# Substitutions in a nanobody against an EF-hand domain-containing protein

The target was an EF-hand domain-containing protein from candidate division MSBL1.

Target sequence: MGESEDQKRRKQEIIGKYHNKKMKEALEPLFQKFQKWKDGEVSHYELSDSIHECHKEMQRIYSIFNSSREFLMKLVEADDDMPFDRNGNRTD

Starting nanobody (the binder), numbered sequentially like the target: QVQLQESGGGLVQAGGSLRLSCTYSGQILGIVGLGWFRQAPGKERETVATIRTLSNRTQYADAVKGRFTISRDNAKDTVYLEMNSLKPEDTAVYYCASRSVDSPGGEYDNWGQGTQVTVSS

The two are predicted to dock like this:
Amino acid sequence: MGESEDQKRRKQEIIGKYHNKKMKEALEPLFQKFQKWKDGEVSHYELSDSIHECHKEMQRIYSIFNSSREFLMKLVEADDDMPFDRNGNRTD
Amino acid sequence: QVQLQESGGGLVQAGGSLRLSCTYSGQILGIVGLGWFRQAPGKERETVATIRTLSNRTQYADAVKGRFTISRDNAKDTVYLEMNSLKPEDTAVYYCASRSVDSPGGEYDNWGQGTQVTVSS
């Protein structure tokens, strides 16, 4: 079945939200590590490791979001924190 | 295709702990589920613990709740099973498996070779 312009726009909006979600999740561990480092609870060596790990995760996110709209919507459907099916319809 | 390799199995006394590791490689961007399964001699393979990779939600078999923890390290493409308070009935071959987003029927479609865990009394 053909995809309408409204369906394409809705999917693009959902993918944008999904990208933001994945980026927030990738940044959160580093944010928490920075707070601990500032409070003297972790060394700069441990902080440096966390920066490296966050960078690798962001590179993975970039690779995923270069995928087709169809593939990304399948991932959205499979993510149970996202209330959308692969066609962009709400599931909640 | 996804390749999975388990490690960390061995012999341990009852009440002891073990940590299993599973590295995954290949076409991993489509992995939406990872899990640990086990099979004891003469028994059917059973689910031990699973993790939904996109939400990090976990599920555990009743027999292991509170004793086992599944976790991931994305930077190392590795999933772990931390096993504490081990019992002789936990003795089995433990398998790591992945589920791809394109898997027909949502089944786990890639499996490791397994690692033996033996718990002595």
């Amino acid at each position: 079945m053909g995809e309408s312009e409204d369906q394409k726009r809705r999917k693009q909006e959902i993918i944008g939200k999904y990208h933001n979600k994945k980026m927030k999740e990738a940044l959160e561990p580093l944010f928490q590590k920075f707070q601990k480092w500032k409070d003297g609870e972790v060394s700069h060596y441990e902080l440096s490791d966390s920066i490296h790990e966050c960078h690798k995760e962001m590179q993975r996110i970039y690779s995923i979001f270069n995928s087709s709209r169809e593939f990304l919507m399948k991932l959205v459907e499979a993510d149970d924190d996202m209330p959308f099916d692969r066609n962009g319809n709400r599931t909640d | 295709q996804v390749q999975l390799q388990e490690s960390g199995g061995g012999l341990v006394q009852a009440g002891g702990s073990l940590r299993l590791s599973c590295t995954y490689s290949g076409q991993i961007l489509g992995i939406v589920g990872l899990g640990w399964f086990r099979q004891a001699p003469g028994k059917e393979r059973e689910t031990v613990a699973t993790i939904r990779t996109l939400s990090n939600r976990t599920q555990y078999a009743d027999a292991v709740k509170g004793r086992f923890t599944i976790s991931r390290d994305n930077a190392k493409d590795t999933v772990y099973l931390e096993m504490n308070s081990l019992k002789p009935e936990d003795t089995a071959v433990y398998y790591c498996a992945s589920r791809s987003v394109d898997s027909p029927g949502g089944e786990y479609d890639n499996w490791g070779q397994g690692t033996q865990v033996t718990v002595s009394s």

All structures and binding outcomes here are computed predictions, not assay results.

Design 1. The binder was changed by Ile28 to Thr in CDR1 and Ser100 to Asp in CDR3. What followed was enhanced predicted binding. Ile28 had only grazed target Arg60, and Thr28 made no lasting contact, nor did either residue at position 100. The contacts therefore left the gain unexplained. Both substitutions were carried forward, making this the working design.

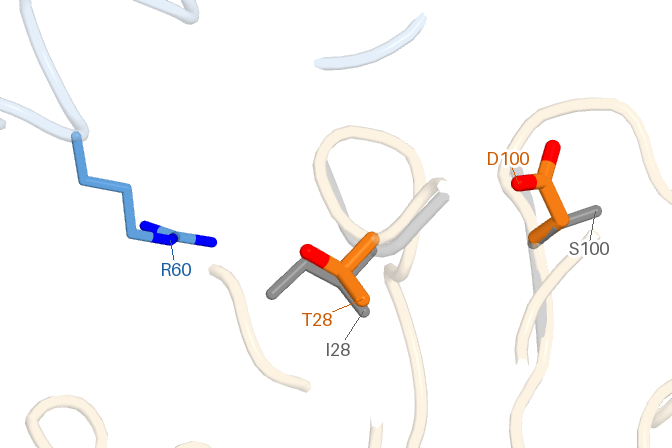
Ile28 to Thr and Ser100 to Asp with target Arg60, showing old side chains in gray, new ones in orange and target residues in blue. The close-ups each come from a single predicted structure, whose polar contacts are dashed; the text follows the consensus of the predictions, so the two can differ.

Design 2. Between the working design and a variant with Arg52 to Asn in CDR2 plus Pro104 to Asp and Gly106 to Asn in CDR3, the better predicted binder was the variant. Asn52 kept the arginine's hydrogen bond to the backbone of target Ala78 but gave up its salt bridge with target Asp80, so that bridge appeared dispensable. Positions 104 and 106 made no steady contact before or after, and binder Leu29 lost touch with target Ser63. No single substitution could be credited, and all three joined the working design.

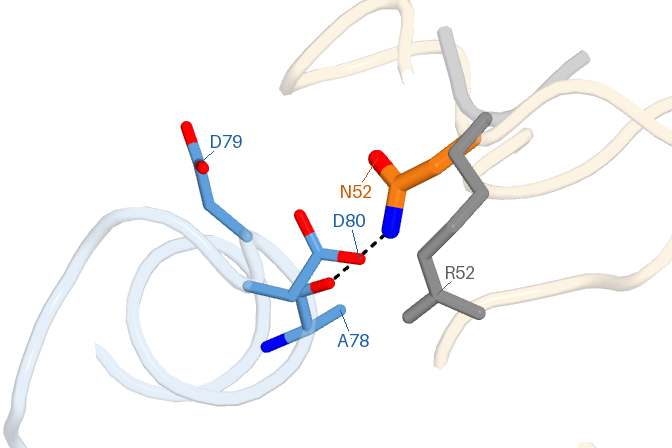
Arg52 to Asn beside target Ala78, Asp79 and Asp80.

Design 3. After Gly30 to Leu in CDR1 and Ser55 to Arg in CDR2, the binder showed a large loss in predicted affinity. Gly30 had brushed target Phe71, while Ser55 had hydrogen-bonded to target Asp80 and rested against Asp81. The variant could not be placed reliably on the target. Arginine suits an acidic loop in charge, but both substitutions added bulk, which may have been hard to accommodate. Neither was kept.

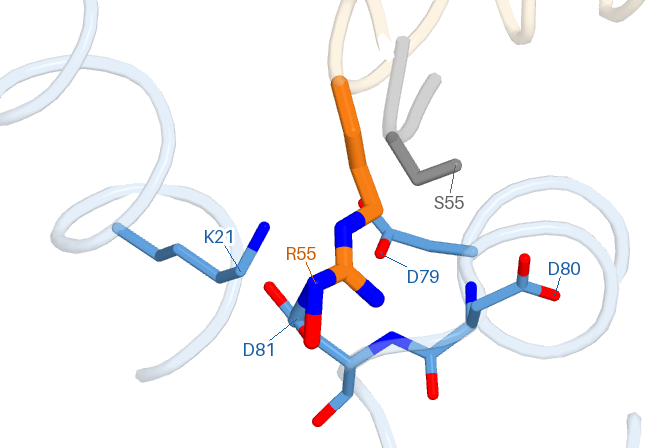
Ser55 to Arg near target Lys21, Asp79, Asp80 and Asp81.

Design 4. Predicted affinity after Asn52 to His and Leu54 to Gly, both in CDR2, stood far below that of the working design. Leu54 had lain against target Leu75, Ala78 and Asp79, its backbone hydrogen-bonded to target Lys22. No dependable model of the new complex emerged. Glycine removed that nonpolar side chain, and histidine may have disturbed the bond to Ala78, so either could have contributed. Both were dropped.

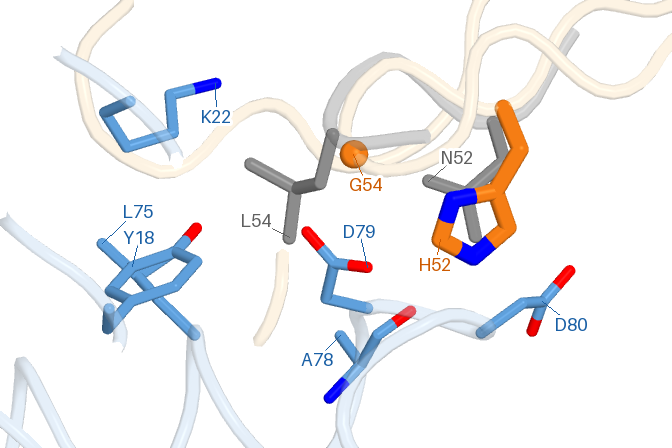
Asn52 to His and Leu54 to Gly with target Lys22, Leu75, Ala78, Asp79 and Asp80.

Design 5. Ile31 to Leu in CDR1 made the binder bind better in the prediction. Neither side chain held a contact with the target, so the interface offered no direct explanation. Moving the branch point farther from the backbone may have helped the loop settle into a favorable shape. Leu31 became part of the working design.

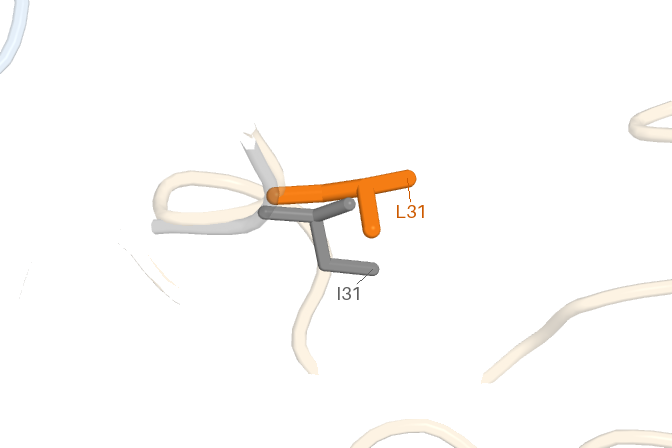
Ile31 to Leu, with no target residue near enough to be drawn.

Design 6. With Leu54 to Pro in CDR2 and Val101 to Ile in CDR3, the binder proved inferior in the model. Pro54 retained the contacts with target Lys22 and Asp79 but no longer reached Leu75 or Ala78. Ile101, like valine, sat against target Phe71, Lys74 and Leu75. Target Asp80 lost its hydrogen bond with binder Ser55 and its salt bridge with binder Arg57. New contacts, including binder Leu29 on target Phe71 and a bond from binder Asn52 to the Asp80 backbone, apparently did not compensate. The working design stayed.

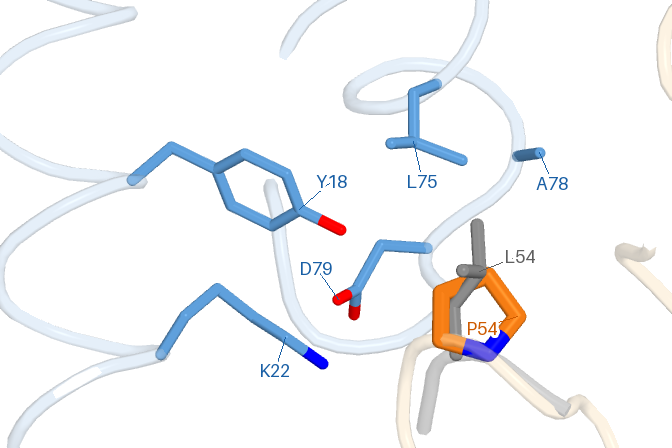
Leu54 to Pro among target Tyr18, Lys22, Leu75, Ala78 and Asp79.

Design 7. The binder was changed by Asn52 to Thr in CDR2 and Val101 to Pro in CDR3. Predicted binding was severely impaired, and the binding position became uncertain. Asn52 had bonded to the target Ala78 backbone and touched Asp80, and the shorter threonine may not have reached as far. Proline, which restricts the backbone, could have disturbed the fit against target Phe71, Lys74 and Leu75. Both were set aside.

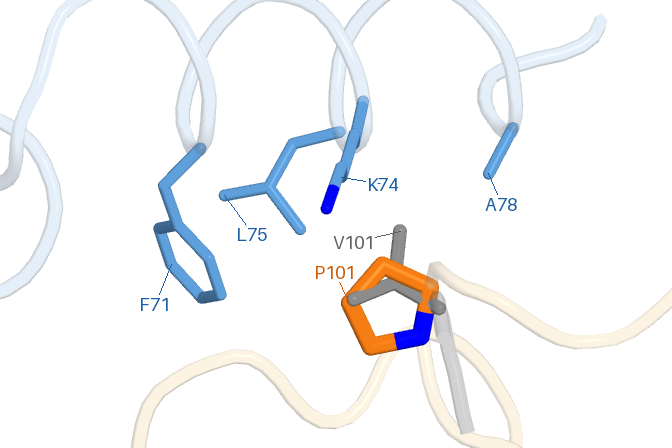
Val101 to Pro facing target Phe71, Lys74, Leu75 and Ala78.

Design 8. Of the working design and its Leu54 to Ile variant, the better predicted binder was the working design, by a wide margin. Ile54 touched target Tyr18 and Asp79 but lost Leu75, Ala78 and the backbone bond to Lys22. Binder Ser55 also left target Asp81, although framework Asp77 gained a salt bridge with target Arg60. Since leucine and isoleucine are isomers, this single substitution suggested that shape mattered here beyond hydrophobicity. Leu54 was retained.

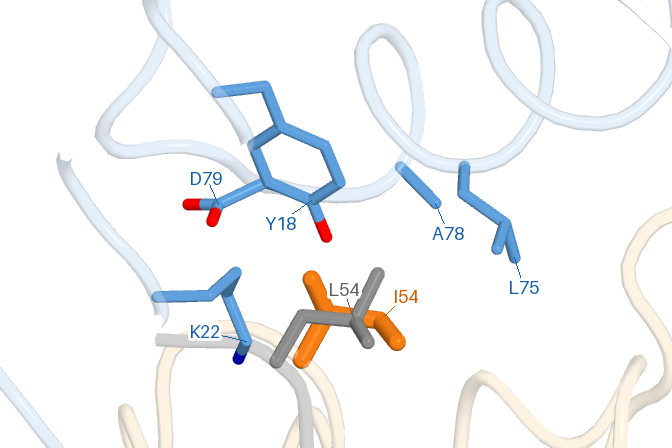
Leu54 to Ile with target Tyr18, Lys22, Leu75, Ala78 and Asp79.

Design 9. After Gly30 to Phe and Leu31 to Val in CDR1, with Asn52 to Ser in CDR2, predicted affinity fell steeply. Phe30 reached target Ser67 and Leu75, and position 31 remained out of contact. Ser52 lost the asparagine's hold on target Ala78 and Asp80. Binder Ser55 parted from target Asp81, and the salt bridge between binder Asp102 and target Lys74 disappeared. The added ring may have displaced more than it contributed, but the effects could not be separated. None was kept.

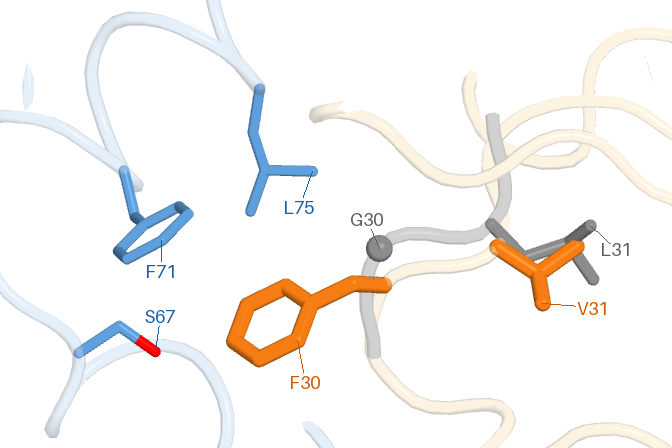
Gly30 to Phe and Leu31 to Val with target Ser67, Phe71 and Leu75.

Design 10. Predicted affinity after Leu29 to His in CDR1 stood about level with that of the working design. Leucine had leaned on target Ile64. Histidine did too, while also touching and hydrogen-bonding to target Ser63. An extra hydrogen bond need not pay, because polar groups must give up water to form it. Leu29 stayed.

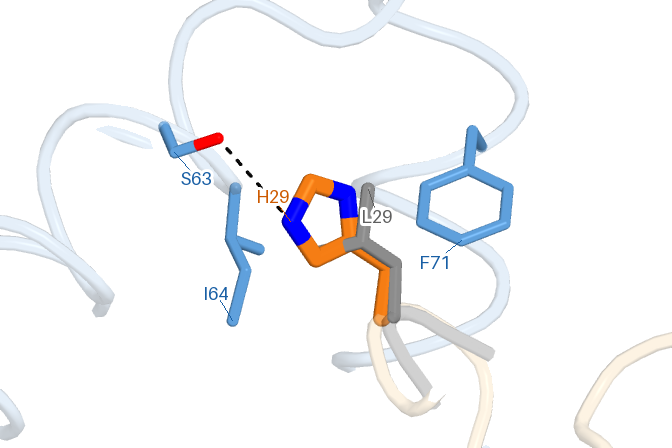
Leu29 to His near target Ser63, Ile64 and Phe71.

Design 11. Gly30 to Leu, this time alone, made the binder bind worse in the prediction. Leu30 pressed against target Phe71, which glycine had only brushed. That pairing looked chemically favorable, so the cost may have lain in crowding or in losing glycine's backbone freedom. The milder loss than in design 3 suggested that Arg55 had added to the damage there. Gly30 was retained.

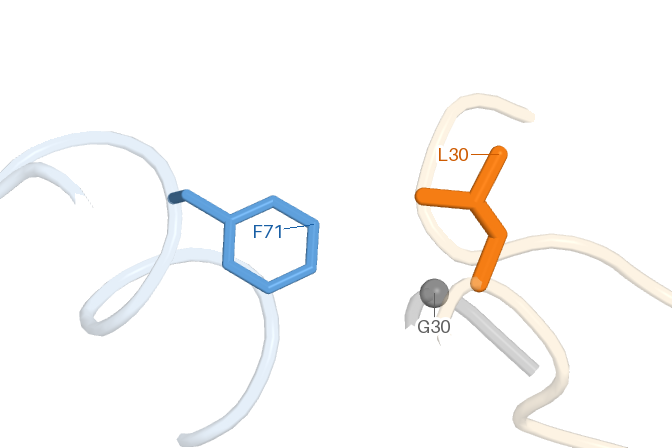
Gly30 to Leu next to target Phe71.

Design 12. With Ser55 to Asp installed in CDR2, the binder proved a weaker predicted partner. Asp55 hydrogen-bonded to the backbone of target Asp80 but brought its negative charge close to Asp79 and Asp80, where repulsion was likely. Binder Arg57 also lost its salt bridge with Asp80, while framework Ala75 picked up a contact with target Glu53. The substitution was discarded.

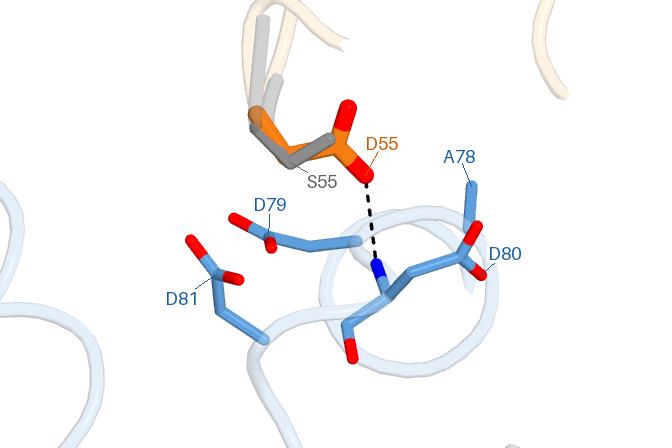
Ser55 to Asp beside target Ala78, Asp79, Asp80 and Asp81.

Design 13. The binder was changed by Gly30 to Pro in CDR1 and by Leu54 to Val and Arg57 to Glu in CDR2. Predicted binding was greatly impaired, with no trustworthy placement on the target. Arg57 had formed salt bridges with target Asp80 and Asp81, which glutamate would be expected to repel. Valine shortened the side chain facing target Leu75 and Ala78, and proline stiffened CDR1. Any of these might have mattered, and all were dropped.

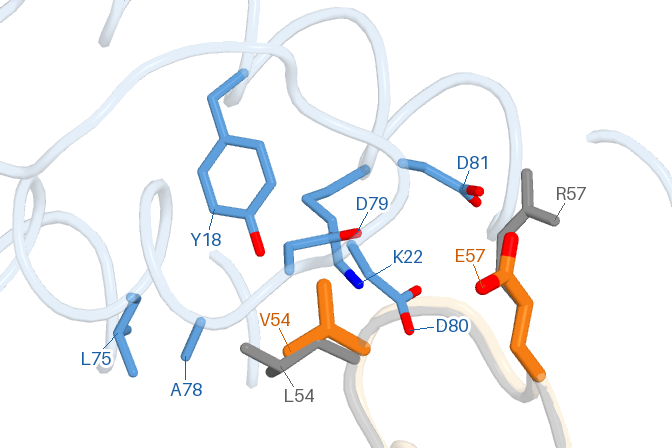
Leu54 to Val and Arg57 to Glu, overlaid on the earlier design's pose, with target Leu75, Ala78, Asp79, Asp80 and Asp81.

Design 14. Between the working design and a variant with Leu29 to Asn in CDR1 and Asp102 to Arg in CDR3, neither was clearly the better predicted binder. Asn29 still touched target Ile64. Arg102 exchanged the salt bridge with target Lys74 for contact with Phe71, and framework Asp77 paired with target Arg60. The Lys74 bridge thus seemed replaceable, at least in this combination. The working design was unchanged.

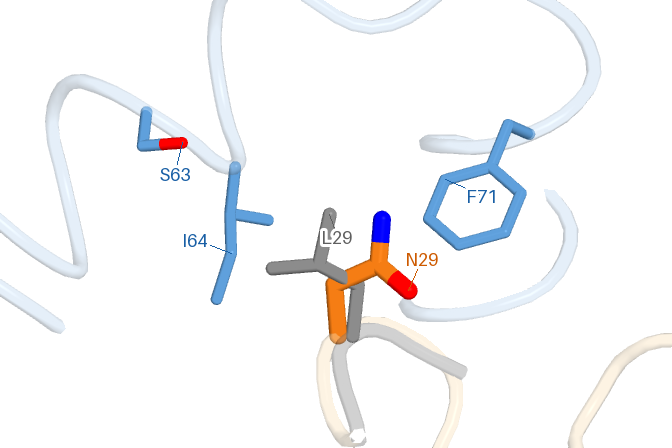
Leu29 to Asn near target Ser63, Ile64 and Phe71.

Design 15. After Leu54 to Ile in CDR2, with Val101 to Phe and Asp102 to Lys in CDR3, the binder showed a large loss in predicted affinity. Its placement was too uncertain to read contacts from. Ile54 had already been very costly alone, so this said little about whether phenylalanine could fit against target Phe71 and Leu75, or lysine could sit near target Lys74. None was carried forward.

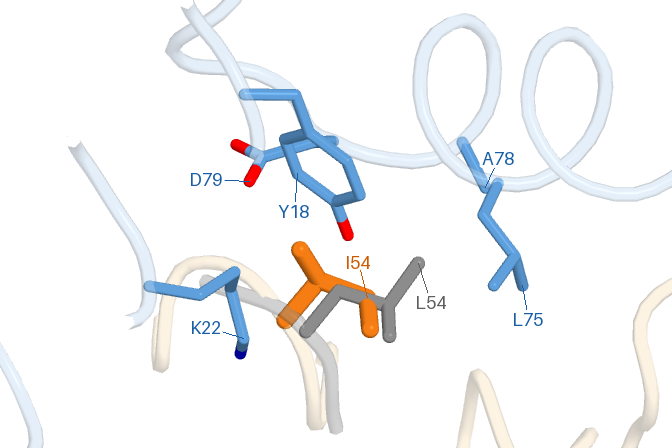
Leu54 to Ile surrounded by target Tyr18, Lys22, Leu75, Ala78 and Asp79.

Design 16. Predicted affinity after Gly30 to Ser in CDR1 and Leu54 to Met in CDR2 stood below that of the working design. Met54 preserved leucine's contacts with target Lys22, Leu75, Ala78 and Asp79. Ser30 settled against target Phe71, and framework Ala75 met target Glu53. The contacts did not explain the loss, which might have come from methionine's flexibility or from replacing glycine. Both were set aside.

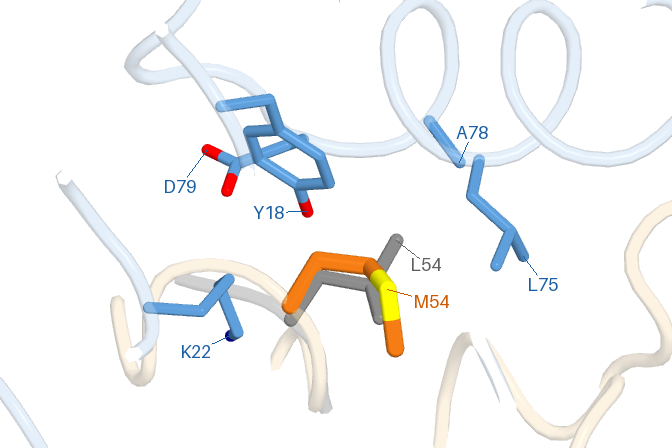
Leu54 to Met with target Tyr18, Lys22, Leu75, Ala78 and Asp79.

Design 17. Ser55 to Thr in CDR2 made the binder bind far worse in the prediction. Thr55 lay against target Asp79 and Asp80, without serine's hydrogen bond to Asp80 or its contact with Asp81. Binder Arg57 also stopped resting against Asp80. Threonine still had a hydroxyl, so its extra methyl group probably spoiled a close fit. Ser55 stayed.

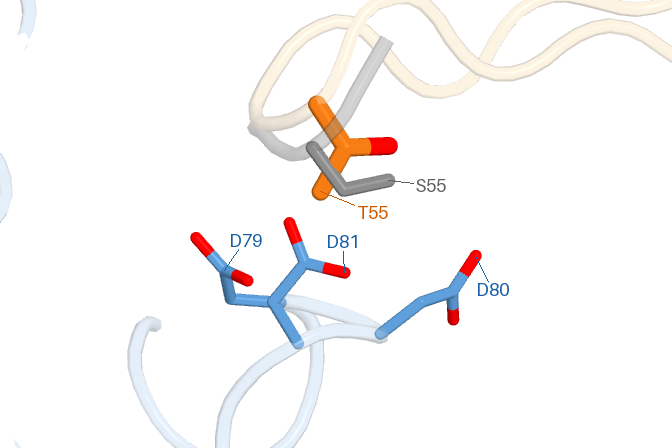
Ser55 to Thr beside target Asp79, Asp80 and Asp81.

Design 18. With Leu54 to Phe in CDR2 and Asp102 to Ser in CDR3, the binder proved much inferior in the model, and no reliable complex was obtained. Serine could not form the salt bridge with target Lys74, but design 14 had tolerated its loss. That pointed tentatively to the phenylalanine ring being too large for the space beside target Leu75 and Ala78. Neither was kept.

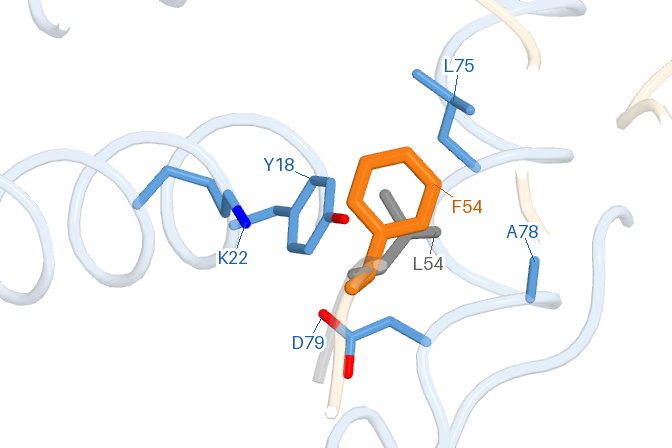
Leu54 to Phe among target Tyr18, Lys22, Leu75, Ala78 and Asp79.

The best overall was design 5, which had a confidently modelled interface and was predicted to bind far better than the starting nanobody. It carried Ile28 to Thr, Ile31 to Leu, Arg52 to Asn, Ser100 to Asp, Pro104 to Asp and Gly106 to Asn.

Final sequence: QVQLQESGGGLVQAGGSLRLSCTYSGQTLGLVGLGWFRQAPGKERETVATINTLSNRTQYADAVKGRFTISRDNAKDTVYLEMNSLKPEDTAVYYCASRDVDSDGNEYDNWGQGTQVTVSS

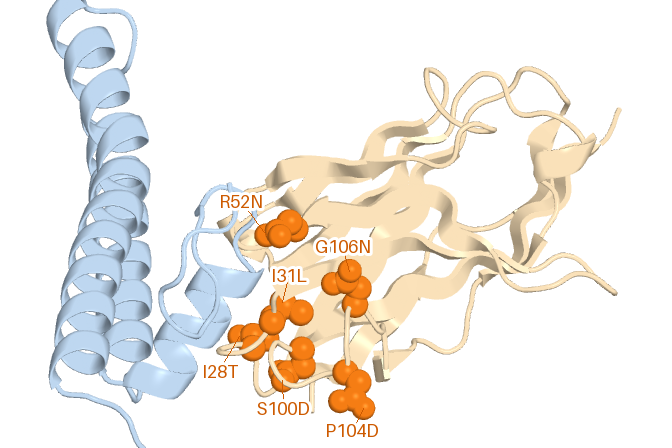
The final complex, with the target in pale blue, the binder in pale orange and side chains differing from the start as orange spheres.

For this target, the predictions favor a closely fitted CDR2. On the binder, they favor leucine at 54 against target Leu75, Ala78 and Asp79, asparagine at 52 to reach the Ala78 backbone, and a small serine at 55 to hydrogen-bond with Asp80. Positively charged Arg57 complements target Asp80 and Asp81. Compact nonpolar side chains complete the interface, with binder Val101 on target Phe71, Lys74 and Leu75, and binder Val32 on Ala78. The evidence at 57 and 101 comes only from combined substitutions, and position 32 was never varied.

Binder positions 29 and 102 appear more forgiving, and the favored Leu31 shows that residues without target contact can matter. The predictions argue against replacing binder Gly30, changing the shape of Leu54, enlarging Ser55, or placing negative charge beside the target's Asp79 to Asp81 loop.